Refining a minibinder against a Streptomyces OmpR/PhoB-type domain-containing protein

The surface this binder covers is a patchwork of helices and loops, where exposed hydrophobic side chains lie among acidic ones. It belongs to an OmpR/PhoB-type domain-containing protein from Streptomyces, and the binder is a miniprotein of 90 residues with three helices. Every structure and every effect on binding described here is computed, not measured.

Target sequence: MQISLLGPFEITTDDGRTFAPNAPKLCRLLTVLALQPREAVATGTLIRELWGEDAPAGATRTLQTHIYHARRMLTDMQVTAAERQLLATQAPGYRIDVEDDEVDVCRFERLVQRAQGDLAEGDPQRAAGDLKQALSLWRGPVLSNFPTGDVLIGQAARLEELKIHALELRAETELRLGRHREFLPELRSLVNSHPLHEWFHGQLITALHRSGRRAEALQAYQNLYRILKRELGLAPSAELQRLQAQILSAAGPEQLLPLRLRIDHRPWALSTAVPATAIAG

Starting binder: SEEEEEELERIFMRVYRSVKRKLIKFLDENPNASDREVLSFLLSEIRRALSPYDNDDEEDDDEREERSRVLSQLAPRLLVRLLWIARLLR

Structure prediction before any mutation:
């Protein structure tokens, strides 16, 4: 079976049928559990996701009813060919007993981690394959087919930041492979989608210059400068200013120092749990 | 549909501009705010900006559900951009 969270929520049965529950609270419940396979999620976290600060009297009993409906739905849809007890009670909470390979988020995280290792070992060709596979798991905006609470909004933001990290690794990988010219359209798309991300702008500027397009590289720097000034009143980082200076001094493409933009890829609140104060709405 | 996507992008930009201004003020007034405090502030402001009415003022269940759907579609993208801004300004 597969639980797909990197886009609209979907369950794929062992026999290949794909569906999503029509009940939003079941989607929210199953998603919170599936983000931590085989680890208990506390009753309080589930109640917070389902009701926020407006939890009804008897919320614990109502949650038990939702767990019952989730178990029944998984059985009625015949999600697994063999008998499996997918939803377990583990006081003071519940867990979903699925393997990491059965959850697309877990597969994505593993592939990104593998690609980082491939780059560290000097194998950008293998990293490119791992990143292509990782990014192919995305089907659209995370959890886009049901309303979410504050726990899942935070988790969706975390997953979007992990996607940005994978895209940064992909750009690094393609440039290490010398694919500057072929990758320019995707770099322009990345800059348009992430206009405040200096590292993507830096890679675009570098790729343009290394492709013999010095005037376009200088224009790309000016576009970044204008965006940062308008949005935040900031100048580009010192590393980007050095890149511009190298290009203005007519340095050859081989004389450009590699951009060493340190990029903090750790998403905010990256503990395995969203803090309680972070989910206050 | 293409028409729905255009409307969502208009809503995204309206909320982004409103919350960005408040974020900049919040960080100026709270220069040592923790990541959790910034995240909590942003979630609260995004929710407020998408809810032109208090929950007590009467949305029916269909309106509330649709607003919640719009929130869940836009809030992760809004958080990612606004948290990045907070990182740049600190």
């Amino acid at each position: 079976m597969q639980i797909s969270l990197l886009g609209p929520f979907e369950i794929t049965t062992d026999d290949g049928r794909t569906f999503a529950p029509n009940a939003p609270k079941l989607c929210r419940l199953l998603t919170v559990l599936a983000l931590q396979p085989r680890e208990a999620v506390a009753t309080g976290t589930l109640i917070r996701e389902l009701w926020g600060e407006d939890a009804p009297a008897g919320a614990t009993r109502t949650l038990q009813t939702h767990i019952y409906h989730a178990r029944r739905m998984l059985t009625d849809m015949q999600v697994t060919a063999a008998e499996r007890q997918l939803l377990a009670t583990q006081a003071p909470g519940y867990r979903i007993d699925v393997e990491d390979d059965e959850v697309d988020v877990c597969r994505f995280e593993r592939l990104v981690q593998r690609a980082q290792g491939d780059l560290a070992e000097g194998d950008p060709q293998r990293a490119a394959g791992d990143l292509k596979q990782a990014l192919s798991l995305w089907r659209g905006p995370v959890l886009s087919n049901f309303p979410t609470g504050d726990v899942l909004i935070g988790q969706a933001a975390r997953l979007e930041e992990l996607k940005i990290h994978a895209l940064e690794l992909r750009a690094e990988t393609e440039l290490r492979l010398g694919r500057h010219r072929e990758f320019l359209p995707e770099l322009r798309s990345l800059v348009n989608s992430h206009p405040l991300h200096e590292w993507f702008h830096g890679q675009l500027i570098t790729a343009l210059h290394r492709s013999g397009r010095r005037a376009e590289a200088l224009q790309a720097y000016q576009n970044l400068y204008r965006i940062l000034k308008r949005e935040l009143g900031l100048a580009p980082s010192a590393e980007l200013q050095r890149l511009q200076a190298q290009i203005l001094s007519a340095a050859g493409p081989e004389q450009l120092l590699p951009l060493r933009l340190r990029i903090d890829h750790r998403p905010w609140a990256l503990s395995t749990a969203v803090p309680a104060t972070a989910i206050a709405g | 549909s293409e028409e729905e996507e255009e409307e969502l992008e208009r809503i995204f930009m309206r909320v982004y501009r409103s919350v960005k201004r408040k974020l900049i003020k919040f960080l100026d007034e709270n220069p040592n705010a923790s990541d959790r405090e910034v995240l909590s502030f942003l979630l609260s402001e995004i929710r407020r900006a998408l809810s032109p009415y208090d929950n007590d003022d009467e949305e029916d269940d269909d309106e509330r559900e649709e607003r919640s759907r719009v929130l869940s579609q836009l809030a992760p993208r809004l958080l990612v951009r606004l948290l990045w801004i907070a990182r740049l300004l600190r």

At the start, the binder's first helix meets target Glu231 through Tyr16 and Lys20. Its second helix reaches target Asp150, Ile153 and Trp268, while its third runs from target Pro147 past Ala157 to Leu196. Residue numbers above 90 always belong to the target, and replacements are always in the binder. Each round modifies the incumbent, the best design so far, and is judged against it. Because replacements come in groups, explanations for individual residues are inferences.

Round 1 changes Asp35 to Leu, Arg36 to Met, Ser72 to Gln and Trp84 to Thr, and comes out behind in the prediction. Gln72 gains a hydrogen bond to the backbone of target Phe146, but Thr84 lacks the tryptophan's backbone bond to Leu196 and its contact with His197. The binder also moves, separating Ala75 and Val80 from target Ile153 and Ala157, which may outweigh the gain.

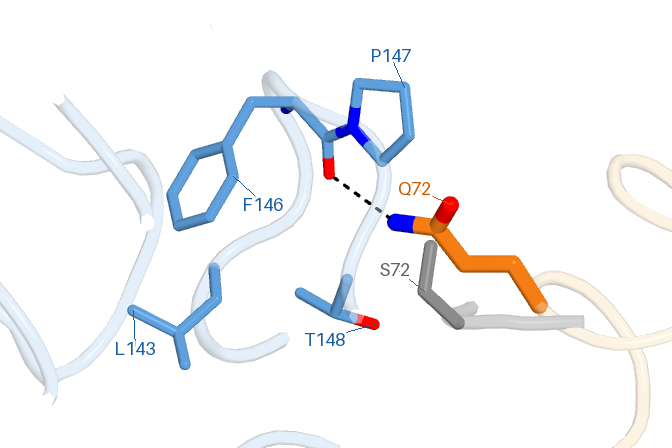
Ser72 to Gln near target Phe146 and Pro147, with the old side chain gray, the new one orange and target residues blue. These views use one predicted model apiece and draw its polar contacts as dashes; the text counts only contacts that most of the models share.

Round 2 tries Arg47 to Ala, Arg69 to Lys, Leu71 to Phe and Leu83 to Ile. The calculation disfavors the set. Alanine cannot keep the second helix's salt bridge to target Asp150, and position 83 trades target Trp268 for Leu270. Binder Tyr16 also loses its hydrogen bond to Glu231, so lost polar contacts are a plausible cost.

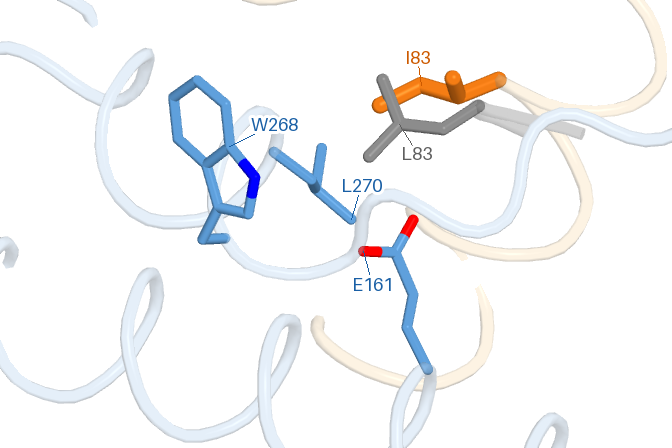
Leu83 to Ile, with target Glu161, Trp268 and Leu270.

In round 3, Ser72 to Arg, Leu79 to Phe, Leu83 to His and Leu88 to Phe together underperform badly in silico. No reliable placement of the binder emerges, so contacts cannot explain the result. All are third-helix positions, where bulkier or differently shaped side chains may fit poorly. The starting design remains the incumbent.

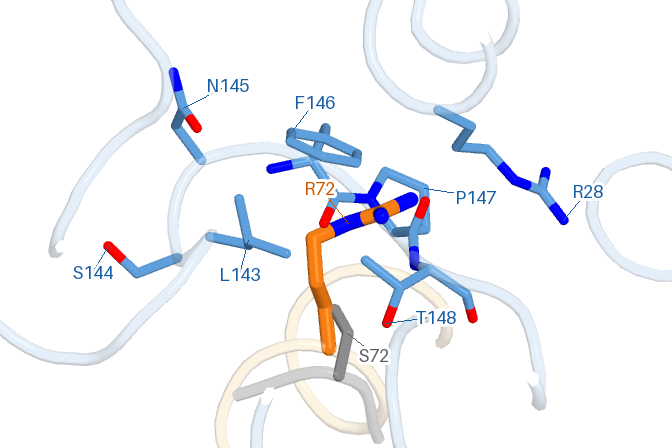
Ser72 to Arg, overlaid on the earlier design's pose, beside the target loop from Leu143 to Thr148.

Round 4 brings Arg36 to Glu, Leu39 to Phe and Leu79 to Ile, and is predicted to improve binding. Where Leu39 only grazed target Ala269, Phe39 rests against Gly154. Glycine leaves a helix surface open, which may suit a flat ring. Ile79 keeps the contact with target Ala157, and position 36 still has no lasting partner. All three replacements pass into the new incumbent.

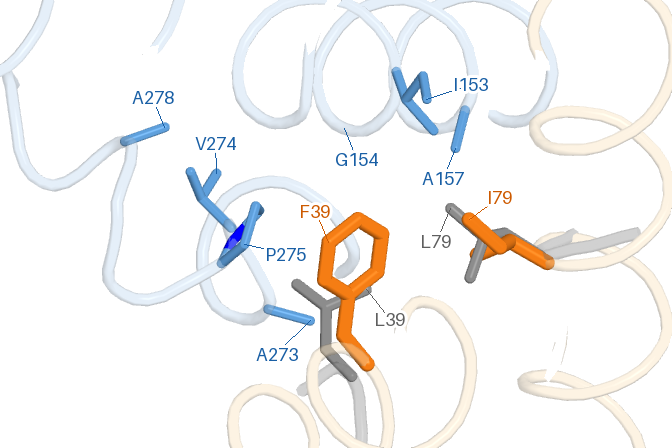
Leu39 to Phe and Leu79 to Ile, with target Ile153, Gly154 and Ala157.

Round 5 changes Glu36 to Asp, Trp84 to Tyr, Arg87 to Lys and Leu89 to Ile. The prediction is about level, and the incumbent stays. Tyr84 still lies against target Leu196 and His197, with its backbone hydrogen bond now going to Glu198. Lys87 gives up a salt bridge to target Glu161 but eases a close approach to positively charged Arg266, perhaps an even trade.

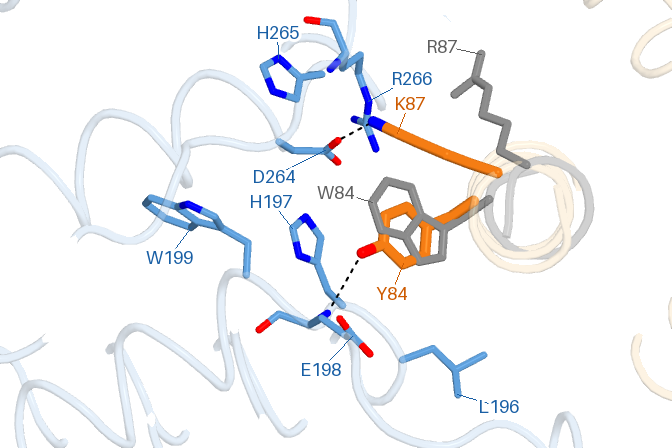
Trp84 to Tyr and Arg87 to Lys, with target Leu196, His197, Glu198 and Arg266.

Round 6 combines Ile24 to Arg, Ser40 to Glu, Ser51 to Gly and Glu59 to Leu, and roughly ties in silico. None of the old side chains holds the target. Arg24 now hydrogen-bonds to the backbone of target Glu231 and Leu232, and Glu40 pairs with target Arg48. Such polar contacts may only repay the cost of shedding water. The set is not kept.

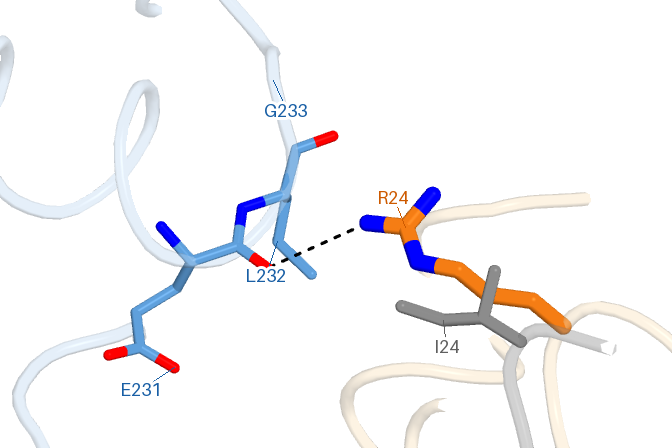
Ile24 to Arg beside target Glu231, Leu232 and Gly233.

Round 7 tests Lys20 to Arg, Ser40 to Asp and Arg81 to Lys. The calculation has no clear preference, leaving the incumbent in place. Asp40 adds a salt bridge to target Arg48, and Arg20 preserves the one to Glu231. However, positions 20 and 81 lose their hydrogen bonds to the target backbone at Glu231 and Ser193, so gains and losses may cancel.

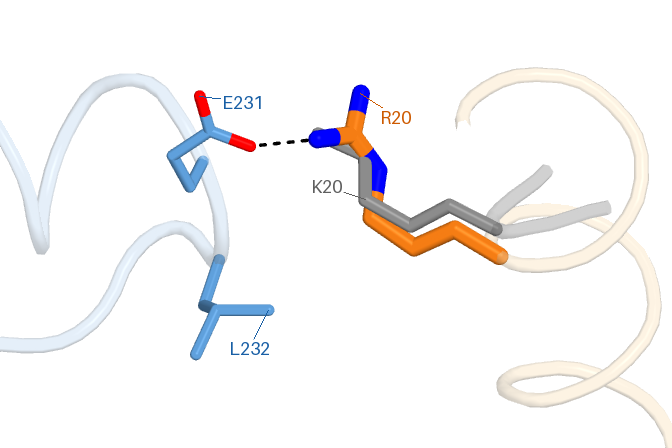
Lys20 to Arg, with target Glu231 and Leu232.

With Ser68 to Trp, Ser72 to Tyr and Arg81 to Met, round 8 is predicted to impair binding. Both rings lean on target Pro147, and Tyr72 extends to Ser144 and Phe146, while Met81 abandons the arginine's contacts with Ser193 and Pro195. Covering more of the target loop either fails to offset that loss or is itself unhelpful.

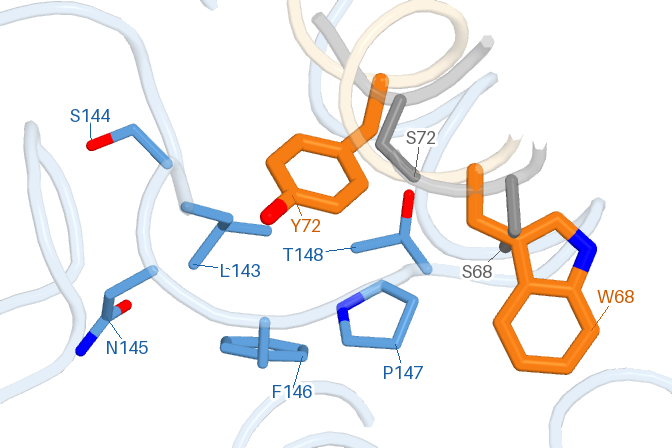
Ser72 to Tyr and Ser68 to Trp near target Ser144, Phe146 and Pro147.

Round 9 makes the replacements Asp35 to Glu, Ala75 to Gln, Val80 to Gly and Leu83 to Phe. It comes out far behind in the prediction. Glu35 and Phe83 pick up target Trp268, but Gly80 loses the valine's hold on Ala157 and Glu161, and binder Leu71 leaves Ile153. Glycine may also loosen the third helix, while Gln75 puts a longer, polar side chain against hydrophobic Ile153.

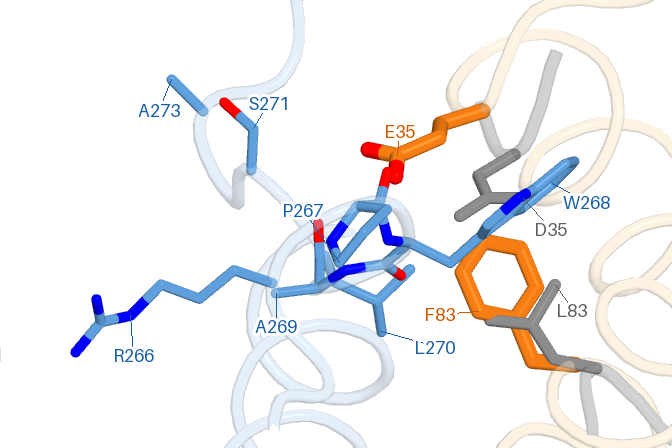
Asp35 to Glu and Leu83 to Phe by the target loop around Trp268.

Round 10 takes Asp35 to Glu, Arg47 to His, Ile79 to Leu and Val80 to Ser, and underperforms in silico. The salt bridge to target Asp150 becomes a hydrogen bond, Ser80 merely skims the Ala157 and Glu161 surface that valine covered, and binder Leu43 loses Ile153. Added contact with Trp268 again seems unable to make up for a looser fit along this target helix.

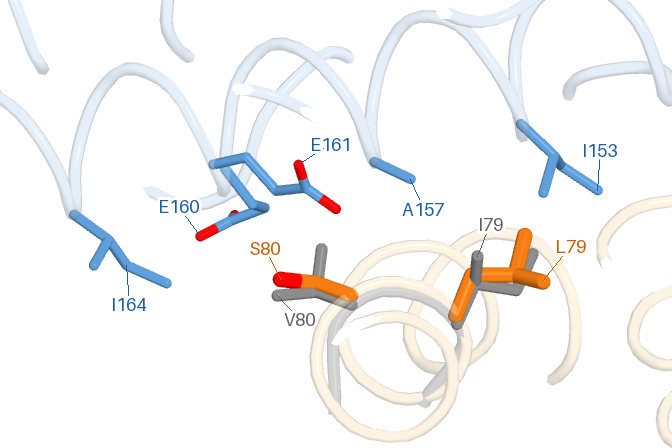
Val80 to Ser and Ile79 to Leu, with target Ala157, Glu160 and Glu161.

Round 11 changes Arg21 to Lys, Glu36 to Arg and Phe39 to His, with little predicted effect on binding. Position 39 switches from target Gly154 to Trp268, Arg36 finds Leu270, and position 21 remains unengaged. The new loop contacts may compensate for leaving Gly154. The round 4 design is still the incumbent.

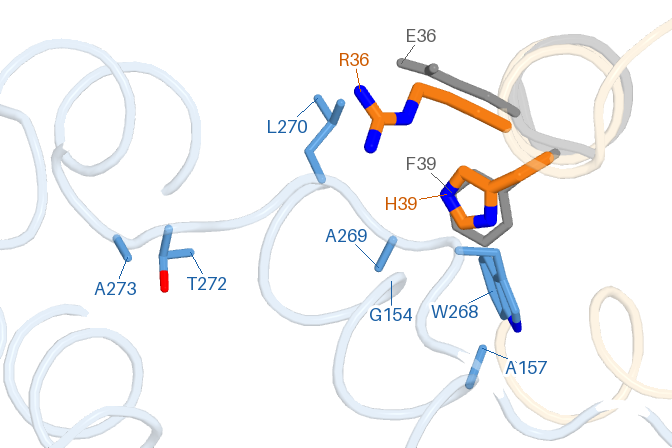
Phe39 to His and Glu36 to Arg, with target Gly154, Trp268 and Leu270.

Round 12, comprising Lys20 to Arg, Arg47 to Phe and Ile79 to Met, is disfavored by the calculation. Phe47 lies against target Asp150 and Ile153 without the former salt bridge, and binder Leu43 loses Asp150. Met79 still meets target Ala157, though with a more flexible side chain. Since Arg20 appeared in a neutral set earlier, positions 47 and 79 are the likelier causes.

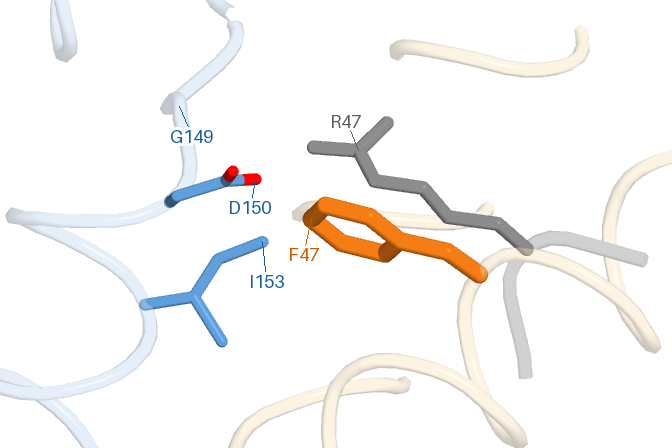
Arg47 to Phe beside target Asp150 and Ile153.

Round 13 introduces Lys20 to Tyr, Glu36 to Met, Ser72 to Leu and Trp84 to Asn. These are predicted to impair binding severely. Tyr20 forfeits the lysine's salt bridge and hydrogen bond to target Glu231, and Asn84 leaves Leu196 and His197. Leu72 moves from Pro147 to Ser144 and Thr148 as the binder repositions, and binder Tyr16, Ala75 and Arg81 lose contacts. Despite some new contacts, the disruption appears to span the interface.

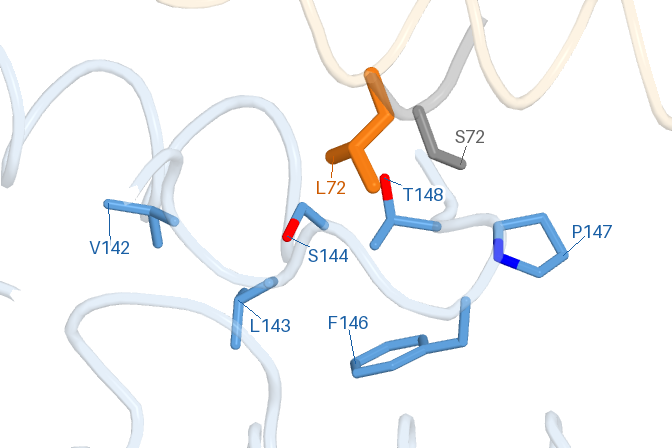
Ser72 to Leu among target Ser144, Pro147 and Thr148.

Round 14 tries Ala75 to Leu, Ile79 to Val and Leu88 to Val, and falls behind in the prediction. Leu75 stays on target Ile153, while position 79 slides there from Ala157. The binder settles differently, with Leu71, Pro76 and Val80 losing contacts along that target helix. More bulk at 75 and less at 79 may upset how the helices nest.

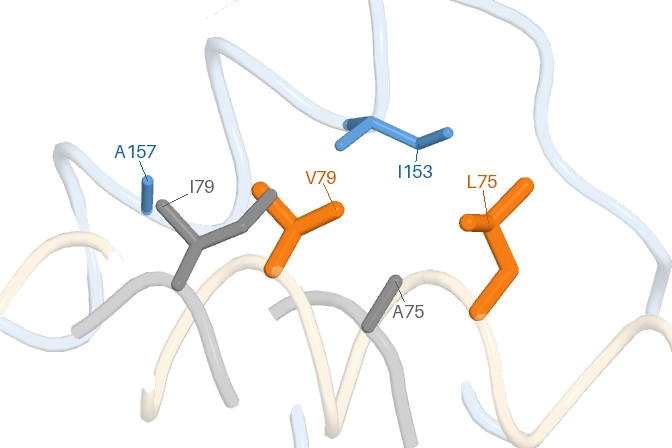
Ile79 to Val and Ala75 to Leu, with target Ile153 and Ala157.

Round 15 changes Glu36 to Lys, Arg87 to Thr, Leu88 to Asp and Leu89 to Phe. The calculation strongly disfavors it. Thr87 touches target His265 but loses the salt bridge to Glu161, and binder Trp84 comes away from Leu196. Asp88 places a charge near target Leu232 and Leu234, probably a poor environment for a carboxylate.

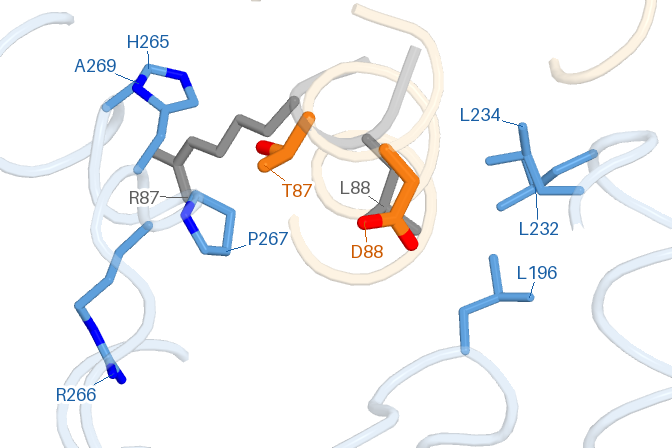
Arg87 to Thr and Leu88 to Asp, with target Leu196, Leu232, Leu234 and His265.

Round 16 combines Ile24 to Arg, Ser68 to Gln, Pro76 to Val and Trp84 to Gln, and outperforms the incumbent in silico. Val76 meets target Ile153 and Ala156, where proline met Ala156 and Ala157, and binder Asp35 and Glu36 gain contacts at Ala269 and Leu270. The other new side chains make only glancing contact, and Gln84 loses the backbone bond to Leu196. Contacts alone hardly explain the gain, but removing a proline may let the third helix form more regularly. All four replacements are kept.

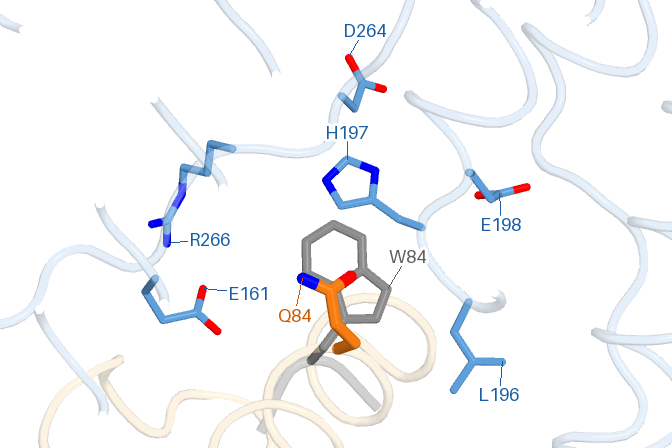
Trp84 to Gln near target Leu196, His197 and Arg266.

Round 17 tests Ser40 to Gln, Leu43 to His, Arg47 to Ile and Asp56 to Val, and comes out ahead in the prediction. Position 43 exchanges target Ile153 for Gly154 and a hydrogen bond to the Asp150 backbone. Ile47 gives up the salt bridge but lies against Asp150 and Ile153, while binder Glu36 and Phe39 engage target Arg158. Gln40 makes little contact and Val56 nothing lasting. The second helix's new contacts may more than replace the lost charge pair, and the set is kept.

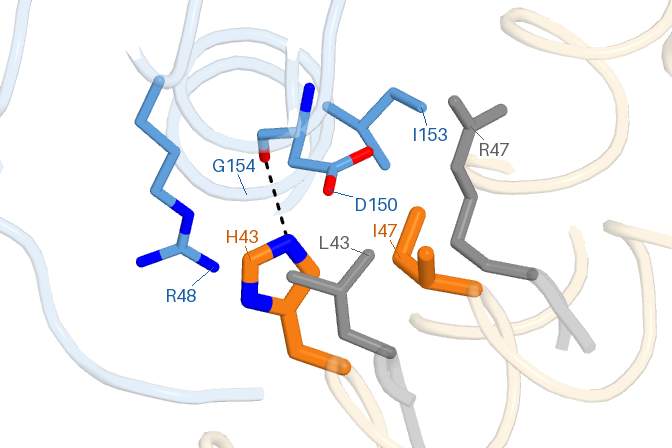
Leu43 to His and Arg47 to Ile, with target Asp150, Ile153 and Gly154.

The best design overall is that of round 17, which comes out far ahead of the start in the prediction and has a confidently modelled interface. From rounds 4, 16 and 17 it carries Arg24, Glu36, Phe39, Gln40, His43, Ile47, Val56, Gln68, Val76, Ile79 and Gln84.

Final binder: SEEEEEELERIFMRVYRSVKRKLRKFLDENPNASDEEVFQFLHSEIIRALSPYDNVDEEDDDEREERQRVLSQLAVRLIVRLLQIARLLR

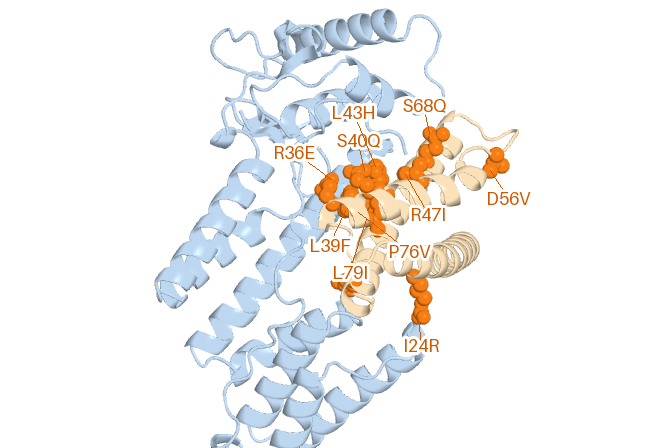
The whole final complex, with the target pale blue, the binder pale orange and side chains that differ from the start as orange spheres.

The predictions favor a close fit to the target helix bearing Ile153, Gly154 and Ala157. On the binder's third helix, that means compact hydrophobic residues: Ala75, Val76, Ile79 and Val80. Sets that enlarge position 75, replace Ile79 or shrink Val80 all fall behind. On the second helix, the favored combination is a ring at 39, a hydrogen-bonding histidine at 43, isoleucine at 47 and an acid at 36 facing target Arg158. The other replacements of Arg47, all made without His43, occur in disfavored sets.

Around that center, the predictions favor a small polar serine at binder position 72, which in the final model hydrogen-bonds to target Thr148. Every set with something larger there underperforms. The favored designs also keep Tyr16 and a positive charge at 20 for target Glu231, Leu83 and Arg87 by target Trp268, and hydrophobic Ile85 and Leu88 against target Leu196 and Leu232. Position 84 need not be aromatic, although sets with the shorter threonine or asparagine fare poorly. None of these preferences is tested in isolation, but together the calculations argue against a charge at 88, a glycine at 80, and extra loop contacts gained at the expense of the central fit between helices.